The binder covers a broad surface of sulfite reductase [ferredoxin] from Mitsuokella, made up of exposed strand edges, the loops around them and part of a helix. It is a 65-residue minibinder with three helices and two strands, and each of its strands pairs with a target strand through backbone hydrogen bonds. All structures and binding outcomes here are computed predictions, not laboratory measurements.

Target sequence: MTNRNEQWKHEKDGLEILKELPALAEKDFKEIDPGDVERLKWAGIYAQRPRDGHFLVRVKLPSGQLTAAQAKVLADLAAAYGKGEIQITIRQAVQIHNITLRDAVDILPRLKAAGLSSVEACGDVPRTILGNPLAGVDAEELLDTRPLVEEVFRLFLGNRDFSNLPRKFKISISANPHDAGFARINDLAFVPARREGEAGFVAYVGGGLSAEPHLAVCLPFFIRPAEVKAVAEAVATLFRDEGYREKRNHCRLKYLVADLGAERVAEKIEAQTGALLRGGEEVTAPWNYGRFYGTHAQKQPGLCYVGVHVKNGHI

Starting binder: MSVSEMTIAIIKRLLREGKIESFRIGMEDGEFVLMVLMKTKDKEPFLELARRHPDDENARRLLRQ

Structure prediction before any mutation:
């Protein structure tokens, strides 16, 4: 074993950091073992540069959504600990910067009480479950994906069966025809499809960007909404058990999928889920510029949303 | 005060007044967009601000459908 991150995960599961956080908060930063600094990522806690005992905390926003009550909690935490600022990320999360671990001891329970979580916002784990931010209000969606995003979020959150993957694992779930292009860069993406009039999904696996970009390949299944959780679990299981772990820069799911091919991946998924339907036809539409920014009607009569620019994600 | 800053101030006021249902976050053209889902039809504070600043790009975007 030459991968140092694998050694640290073998020694102690990253989720153990949640129990240890209060004790770590009593230490000076230089007294904290480097393996535990890495494990703080499983709590959504990143050491900032310079490495002087200040961190960011990343809060997951599944499908890019938060309630007004949740927004108030985040604002209160930012005022108390983050100099009054919140930063939006590109993967449907927010960050509060300049916190200490002592601050994190208070922050994490307050997030949980509000129905939010930083747990596994970072680390070699399933990350924030992405979705179309307009789920539930866009007239063009085939179905409301919010319950499915919640189910998959709940499946993975704090789950020791999936807290030690070879690398980060990125999932999106969308029933909006306009999202197809963005879906193919995720490790696993559910995109809208129909079969014999029934709305559901097809799944793409093995996408990824960075130095060696891969577009995801389409699995042959029509996946009913009730099957989304089981398929997500099966793909995560495949990645956990057969993914590459030797070289840190070659451990993403995309490399395993490229070697196995779509048909072999489909066989392995069905071995776990049982038989899945075939014959789904993907429902796609081109990206329509301007759908987020400005004033727009919701599909609910008389209701609107207003999209505003947020410079560099800072609020 | 920029139009962006005035827009955020309006959002904070509406949140305190209980007029916002939820928020959604997204990206368009590499830029972050905060989508404010209103509990009511009352989008007029945003439109009123935009009309007062007709040459501002963000104001013009607020008037777009």
């Amino acid at each position: 074993m030459t991968n140092r991150n694998e050694q640290w995960k073998h020694e102690k599961d990253g989720l153990e950091i949640l129990k240890e956080l209060p004790a770590l908060a009593e230490k000076d930063f230089k007294e904290i073992d480097p393996g535990d600094v890495e494990r703080l990522k499983w709590a959504g806690i990143y050491a900032q540069r310079p490495r002087d005992g200040h961190f960011l905390v990343r809060v997951k926003l599944p499908s890019g959504q938060l309630t007004a009550a949740q927004a108030k909690v985040l604002a209160d935490l930012a005022a108390a600990y983050g100099k009054g600022e919140i930063q939006i990320t590109i993967r449907q999360a927010v960050q509060i910067h300049n916190i200490t671990l002592r601050d994190a001891v208070d922050i994490l329970p307050r997030l949980k009480a509000a129905g939010l979580s930083s747990v596994e916002a970072c680390g070699d784990v399933p990350r924030t479950i992405l979705g179309n931010p307009l789920a539930g209000v866009d007239a063009e969606e085939l179905l409301d994906t919010r319950p499915l995003v919640e189910e998959v979020f709940r499946l993975f959150l704090g789950n020791r069966d999936f807290s030690n993957l070879p690398r980060k694992f990125k999932i999106s779930i969308s029933a909006n025809p306009h999202d197809a292009g963005f879906a193919r860069i995720n490790d696993l993406a559910f995109v809208p499809a129909r079969r014999e009039g029934e709305a559901g999904f097809v799944a793409y696996v093995g996408g990824g960007l960075s130095a060696e970009p891969h577009l995801a390949v389409c699995l042959p299944f029509f996946i009913r909404p009730a099957e989304v959780k089981a398929v997500a679990e099966a793909v995560a299981t495949l990645f956990r058990d057969e993914g590459y772990r030797e070289k840190r820069n070659h451990c993403r799911l995309k490399y395993l999928v490229a070697d196995l091919g779509a048909e072999r991946v489909a066989e392995k998924i069905e071995a776990q889920t049982g038989a899945l339907l075939r014959g789904g036809e993907e429902v796609t539409a081109p990206w329509n510029y301007g759908r987020f920014y400005g004033t727009h009607a919701q599909k609910q009569p008389g209701l609107c949303y207003v999209g505003v620019h947020v410079k560099n994600g800072h609020i | 005060m920029s139009v962006s800053e005035m827009t955020i101030a309006i959002i904070k006021r509406l949140l305190r007044e209980g007029k916002i249902e939820s928020f959604r976050i997204g990206m368009e053209d590499g830029e972050f967009v905060l989508m404010v889902l209103m509990k009511t039809k009352d989008k007029e504070p945003f439109l009123e601000l935009a009309r007062r600043h007709p040459d501002d790009e963000n104001a013009r975007r607020l008037l777009r459908q």

Each step edits the parent sequence, meaning the best design so far, and is compared with it.

## Step 1: T7Y/V36Y

Following T7Y/V36Y, the binder is predicted to bind more weakly. Thr7, in helix 1, rests against the target's Val308, which Tyr7 only grazes. Position 36, in strand 2, keeps its backbone hydrogen bond to the target's Val306, but the binder's Arg64 loses its own to Thr295. One or both rings may be too bulky, and the edits are dropped.

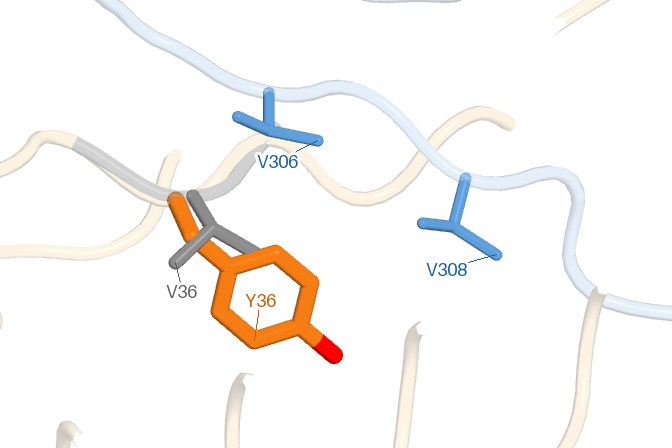
V36Y beside target Val306 and Val308, with the old side chain in gray, the new one in orange and target residues in blue. The close-ups each come from a single predicted structure, whose polar contacts are dashed; the discussion ignores those that don't recur across predictions.

## Step 2: F32N

With F32N, the binder is expected to bind about as tightly. Phe32, in strand 2, lies against the target's Ile88, Thr89, Ile90, Asn312 and Gly313. Asn32 retains only Ile88 and Gly313, along with the backbone hydrogen bond to Val310. The ring apparently contributes less than its reach suggests. The parent sequence keeps Phe32.

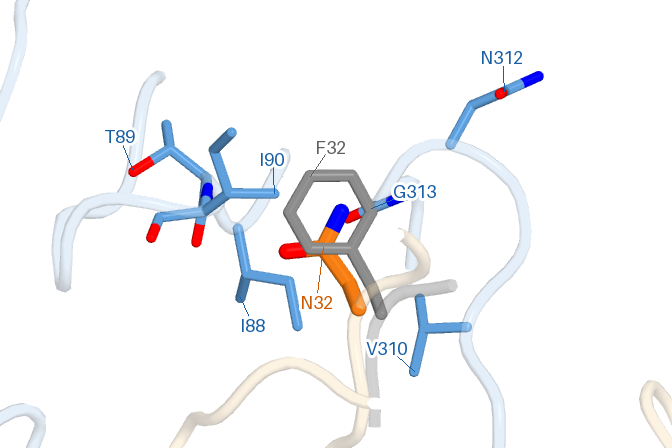
F32N among target Ile88, Thr89, Ile90, Val310, Asn312 and Gly313.

## Step 3: I25L

According to the prediction, the I25L variant binds much like the parent sequence. This strand 1 residue still touches the target's Gly64 and Ile88 and pairs with the Gly64 backbone, while exchanging contact with Gln92 for Leu61. The site seems to accept either hydrophobic isomer, and Ile25 stays.

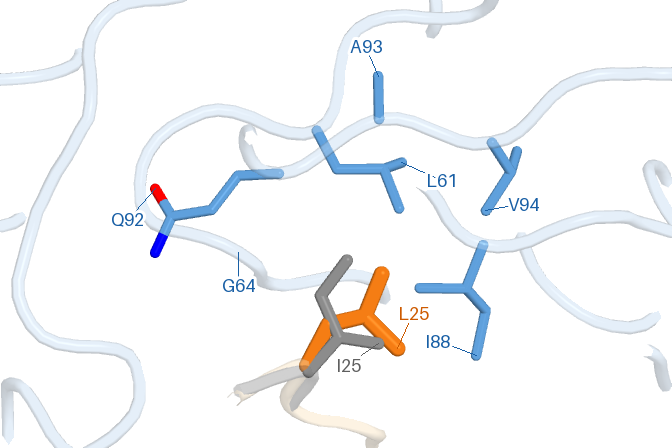
I25L near target Leu61, Gly64, Ile88 and Gln92.

## Step 4: D29N

Predicted binding under D29N is essentially preserved. In the loop between the binder's strands, Asp29 hydrogen-bonds to the target's Tyr289, whereas Asn29 simply leans on it. Neither that bond nor the negative charge appears essential. The edit is not carried forward.

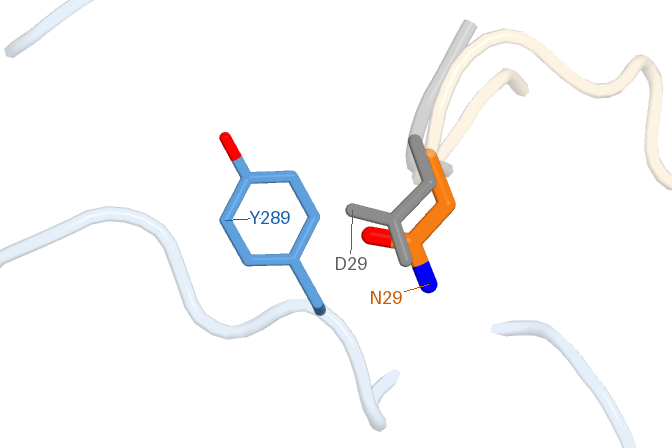
D29N next to target Tyr289.

## Step 5: M35I

Swapping in M35I is predicted to make a stronger binder. Met35, in strand 2, meets the target's Leu134, Phe292, Tyr305 and Gly307, and Ile35 keeps all but the glycine. Elsewhere, the binder's Asn58 reaches the target's His309, while Asp29 loses its packing against Tyr289. Isoleucine is less flexible than methionine and favors strands, so it may fill this hydrophobic patch while steadying the backbone. M35I joins the parent sequence.

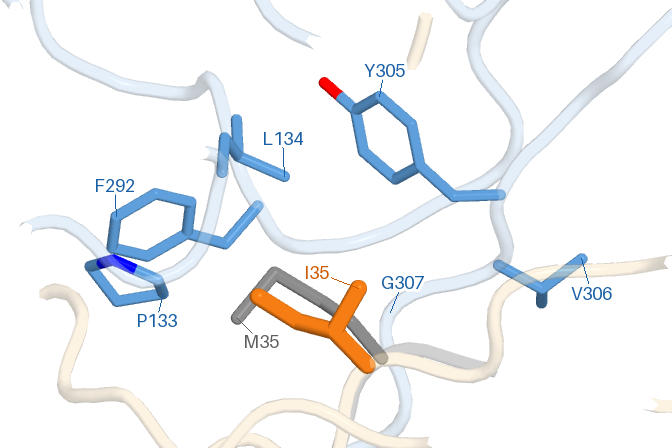
M35I against target Leu134, Phe292, Tyr305 and Gly307.

## Step 6: M38N

M38N destabilizes the modelled complex. Met38, late in strand 2, contacts the target's Cys304 and pairs with its backbone. Asn38 does the same, also touching Leu303 and adding hydrogen bonds to Gln298 and the Cys304 backbone. These bonds may not repay the cost of taking an amide out of water in place of a nonpolar side chain. Met38 is retained.

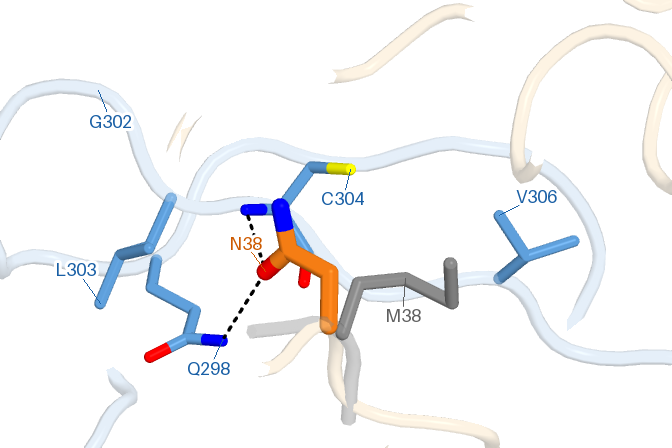
M38N with target Gln298, Leu303 and Cys304.

## Step 7: I35T

Following I35T, computed binding is weaker. Of the isoleucine's target partners, Thr35 holds Tyr305 but gives up Leu134 and Phe292. Threonine is also beta-branched and suited to strands, so branching alone seems insufficient: this patch probably needs nonpolar bulk too. Ile35 remains.

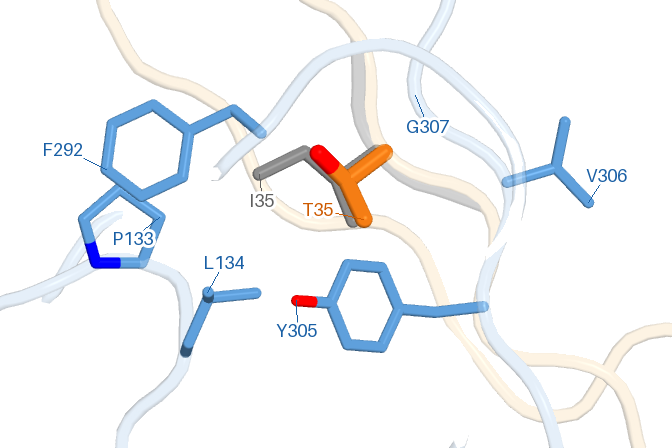
I35T facing target Leu134, Phe292 and Tyr305.

## Step 8: F23K/K41L

With F23K/K41L, the binder is expected to bind far less tightly. In the parent sequence, Phe23 of strand 1 sits on the target's Ala71 and pairs with the Leu66 backbone, while Lys41 of helix 2 skims Gly302 and Cys304. The variant cannot be placed reliably on the target, so its contacts are unknown. Putting a charge where a ring meets nonpolar surface is a plausible cause, but the edits are not tested separately. Both are discarded.

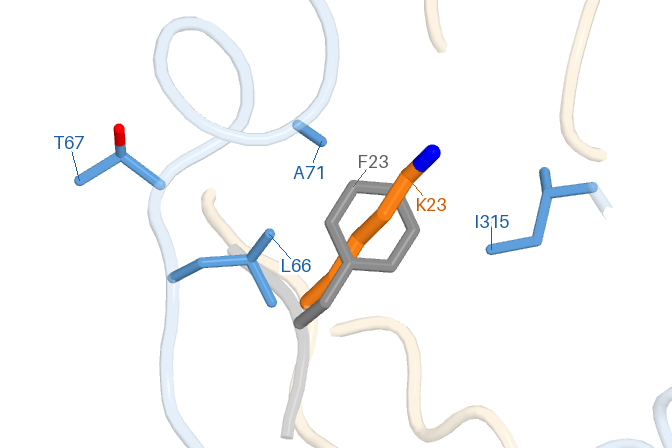
The F23K site with target Leu66, Thr67, Ala71 and Ile315.

## Step 9: L34M

According to the prediction, the L34M variant binds worse than the parent sequence. Position 34, in strand 2, keeps its backbone hydrogen bond to the target's Val308, and methionine even adds packing there. The contacts do not explain the decline. Leu34 stays.

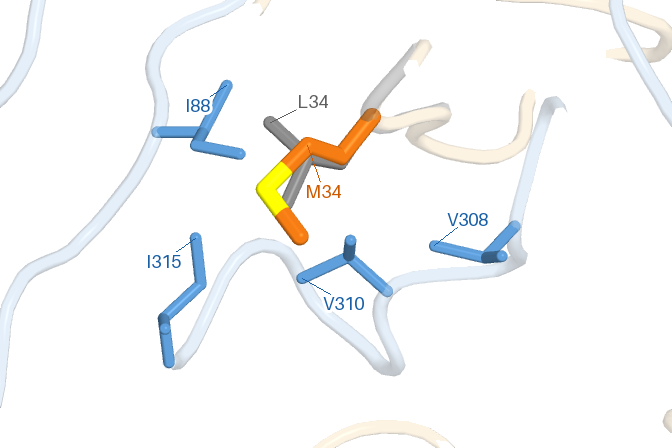
L34M amid target Ile88, Val308, Val310 and Ile315.

## Step 10: R61I/L62R

Predicted binding under R61I/L62R is impaired. In helix 3, Arg61 lies against the target's Tyr293 and His309, hydrogen-bonding to His309 and, through its backbone, to Gly294. Ile61 touches Thr295 instead. Leu62 only brushes the target, whereas Arg62 contacts His296 and bonds to the backbone at Tyr289, Thr295 and Ala297. Farther off, the binder's Leu15 and Glu21 release the target's Ala68. The binder seems to settle differently, perhaps losing more than it gains, and neither edit is kept.

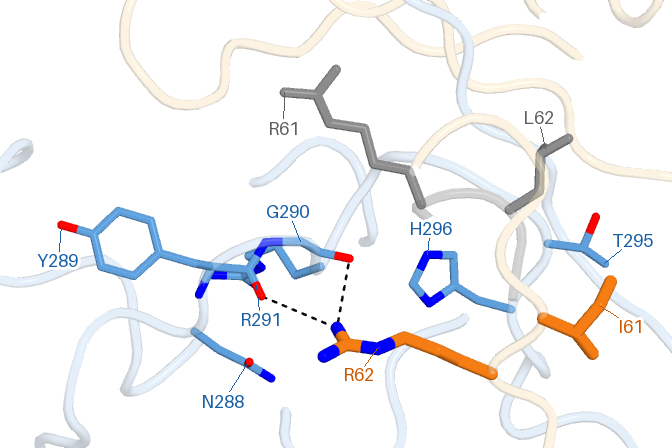
R61I/L62R, with the old binder laid onto the new pose, near target Tyr289, Thr295 and His296.

## Step 11: R24L/E31N

Swapping in R24L/E31N is predicted to leave a much weaker binder. Arg24, in strand 1, hydrogen-bonds to the target backbone at Pro133 and Ala135, despite the like charge of the target's Arg146 nearby. Leu24 rests on Gln65, Pro133 and Leu134, but its side chain cannot donate such bonds. In strand 2, Asn31 still touches the target's His309 but lacks the hydrogen bond Glu31 makes to it. The binder's Met38 also separates from Cys304. Any of these losses could matter, and the parent sequence stands.

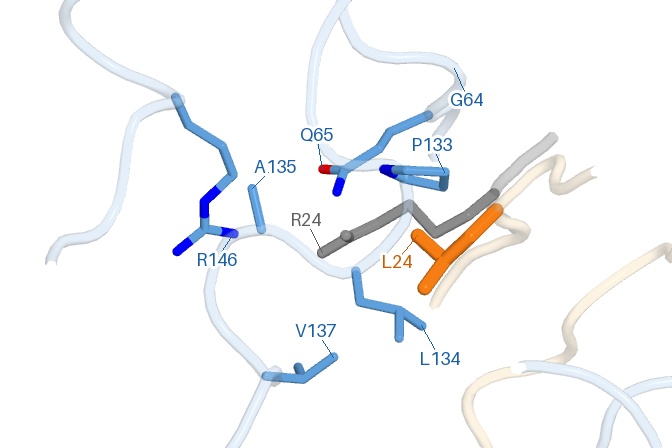
R24L beside target Gln65, Pro133, Leu134, Ala135 and Arg146.

## Step 12: R24Y/I25V

R24Y/I25V greatly destabilizes the modelled complex. Like leucine, Tyr24 covers the target's Gln65, Pro133 and Leu134 without the arginine's hydrogen bonds. Val25 keeps the same partners as Ile25. This suggests that anchoring the target loop matters more than avoiding repulsion from Arg146, although Arg24 is never edited alone. Both edits are set aside.

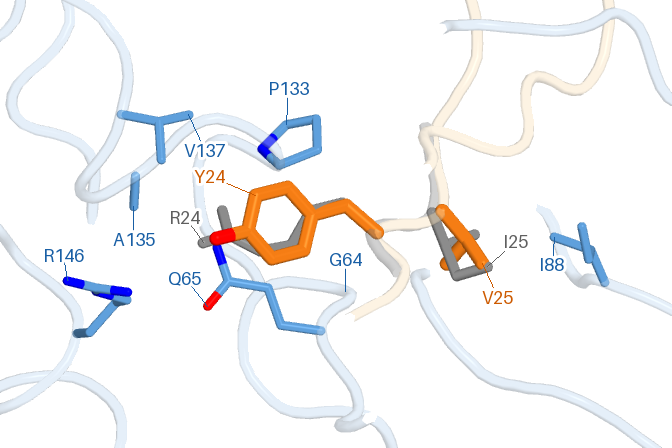
R24Y/I25V with target Gly64, Gln65, Ile88, Pro133, Ala135 and Arg146.

## Step 13: S22G/R52K

Following S22G/R52K, the binder is predicted to bind far more strongly. Position 22, in strand 1, makes only glancing contact with the target's Leu66, Thr67 and Ala68 as either serine or glycine. Position 52, in helix 2, has no lasting target contact in either form. Local contacts therefore do not explain the gain.

Elsewhere, the binder's Lys39 now meets the target's Leu303, and Thr40 pairs with the Gly302 backbone, extending the pairing along strand 2. Meanwhile the binder's Glu21 loses its backbone bond to Ala68, and its Leu37 leaves Val137 and Tyr305. A flexible glycine might let the strands reseat, but neither edit can be credited alone. Both join the parent sequence.

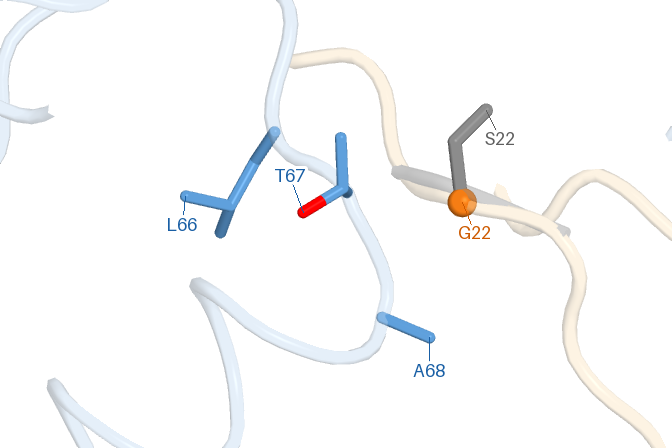
S22G alongside target Leu66, Thr67 and Ala68.

## Step 14: E28L/I35N

With E28L/I35N, the binder is expected to bind much less tightly. Glu28, at the end of strand 1, hydrogen-bonds to the backbone of the target loop from Gly290 to Tyr293, a role well suited to a carboxylate. Leu28 offers only nonpolar contact with Trp287, Tyr289 and Phe292. Asn35 keeps the target's Leu134 and Tyr305 but, like threonine, loses Phe292. Each edit plausibly mismatches its site, though their shares are unknown, and neither is kept.

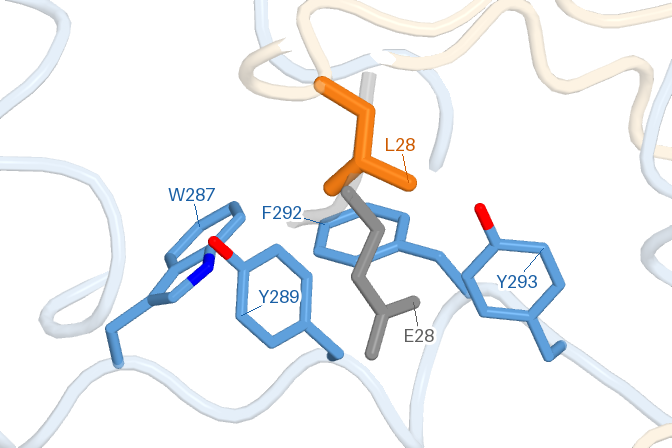
E28L, with the old binder laid onto the new pose, near target Trp287, Tyr289, Phe292 and Tyr293.

## Step 15: I11T

According to the prediction, the I11T variant binds worse than the parent sequence. Ile11, in helix 1, just reaches the target's Val308, while Thr11 makes no consistent contact. The binder's Lys39 and Thr40 lose their hold on the target's Leu303 and Gly302, although its Ser4 and Glu21 gain hydrogen bonds to His309 and Ala68. Isoleucine may act indirectly, by supporting the binder's own fold, and it stays.

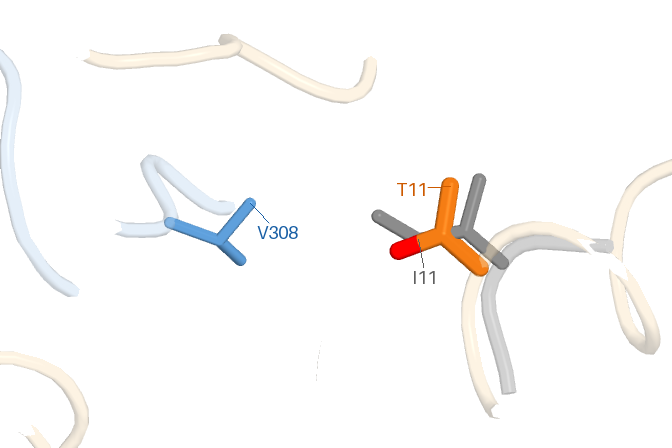
I11T near target Val308.

## What this target wants

The best design carries S22G/M35I/R52K. It is predicted to bind far better than the starting binder, with a confidently modelled interface.

Final binder: MSVSEMTIAIIKRLLREGKIEGFRIGMEDGEFVLIVLMKTKDKEPFLELARKHPDDENARRLLRQ

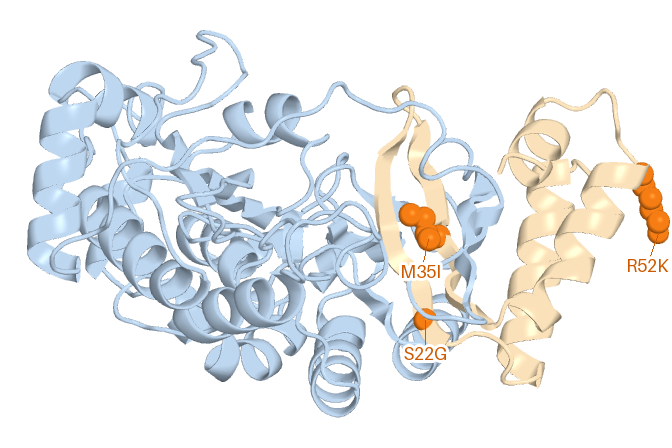
The whole final complex, with the target in pale blue, the binder in pale orange and the side chains changed by S22G/M35I/R52K as orange spheres.

The predictions favor backbone pairing on both binder strands: strand 1 with the target's Gly64 and Leu66, and strand 2 and the adjoining Thr40 with the stretch from Gly302 to Val310. The clearest side-chain preference is at binder position 35, where hydrophobic, branched isoleucine does best against the target's Leu134, Phe292 and Tyr305. Single edits also support keeping the binder's nonpolar Ile11, Leu34 and Met38.

Paired edits point, less certainly, to a hydrogen-bond donor at Arg24 and an acceptor at Glu28, each gripping the backbone of a target loop. They also favor keeping Phe23, Glu31 and Arg61, and adopting Gly22 together with Lys52. Binder positions 25, 29 and 32 tolerate the replacements tried.

The predictions disfavor polar residues at binder positions 11, 35 and 38, tyrosines at 7 and 36 together, and variants that trade hydrogen bonds to the target's loops for nonpolar contact.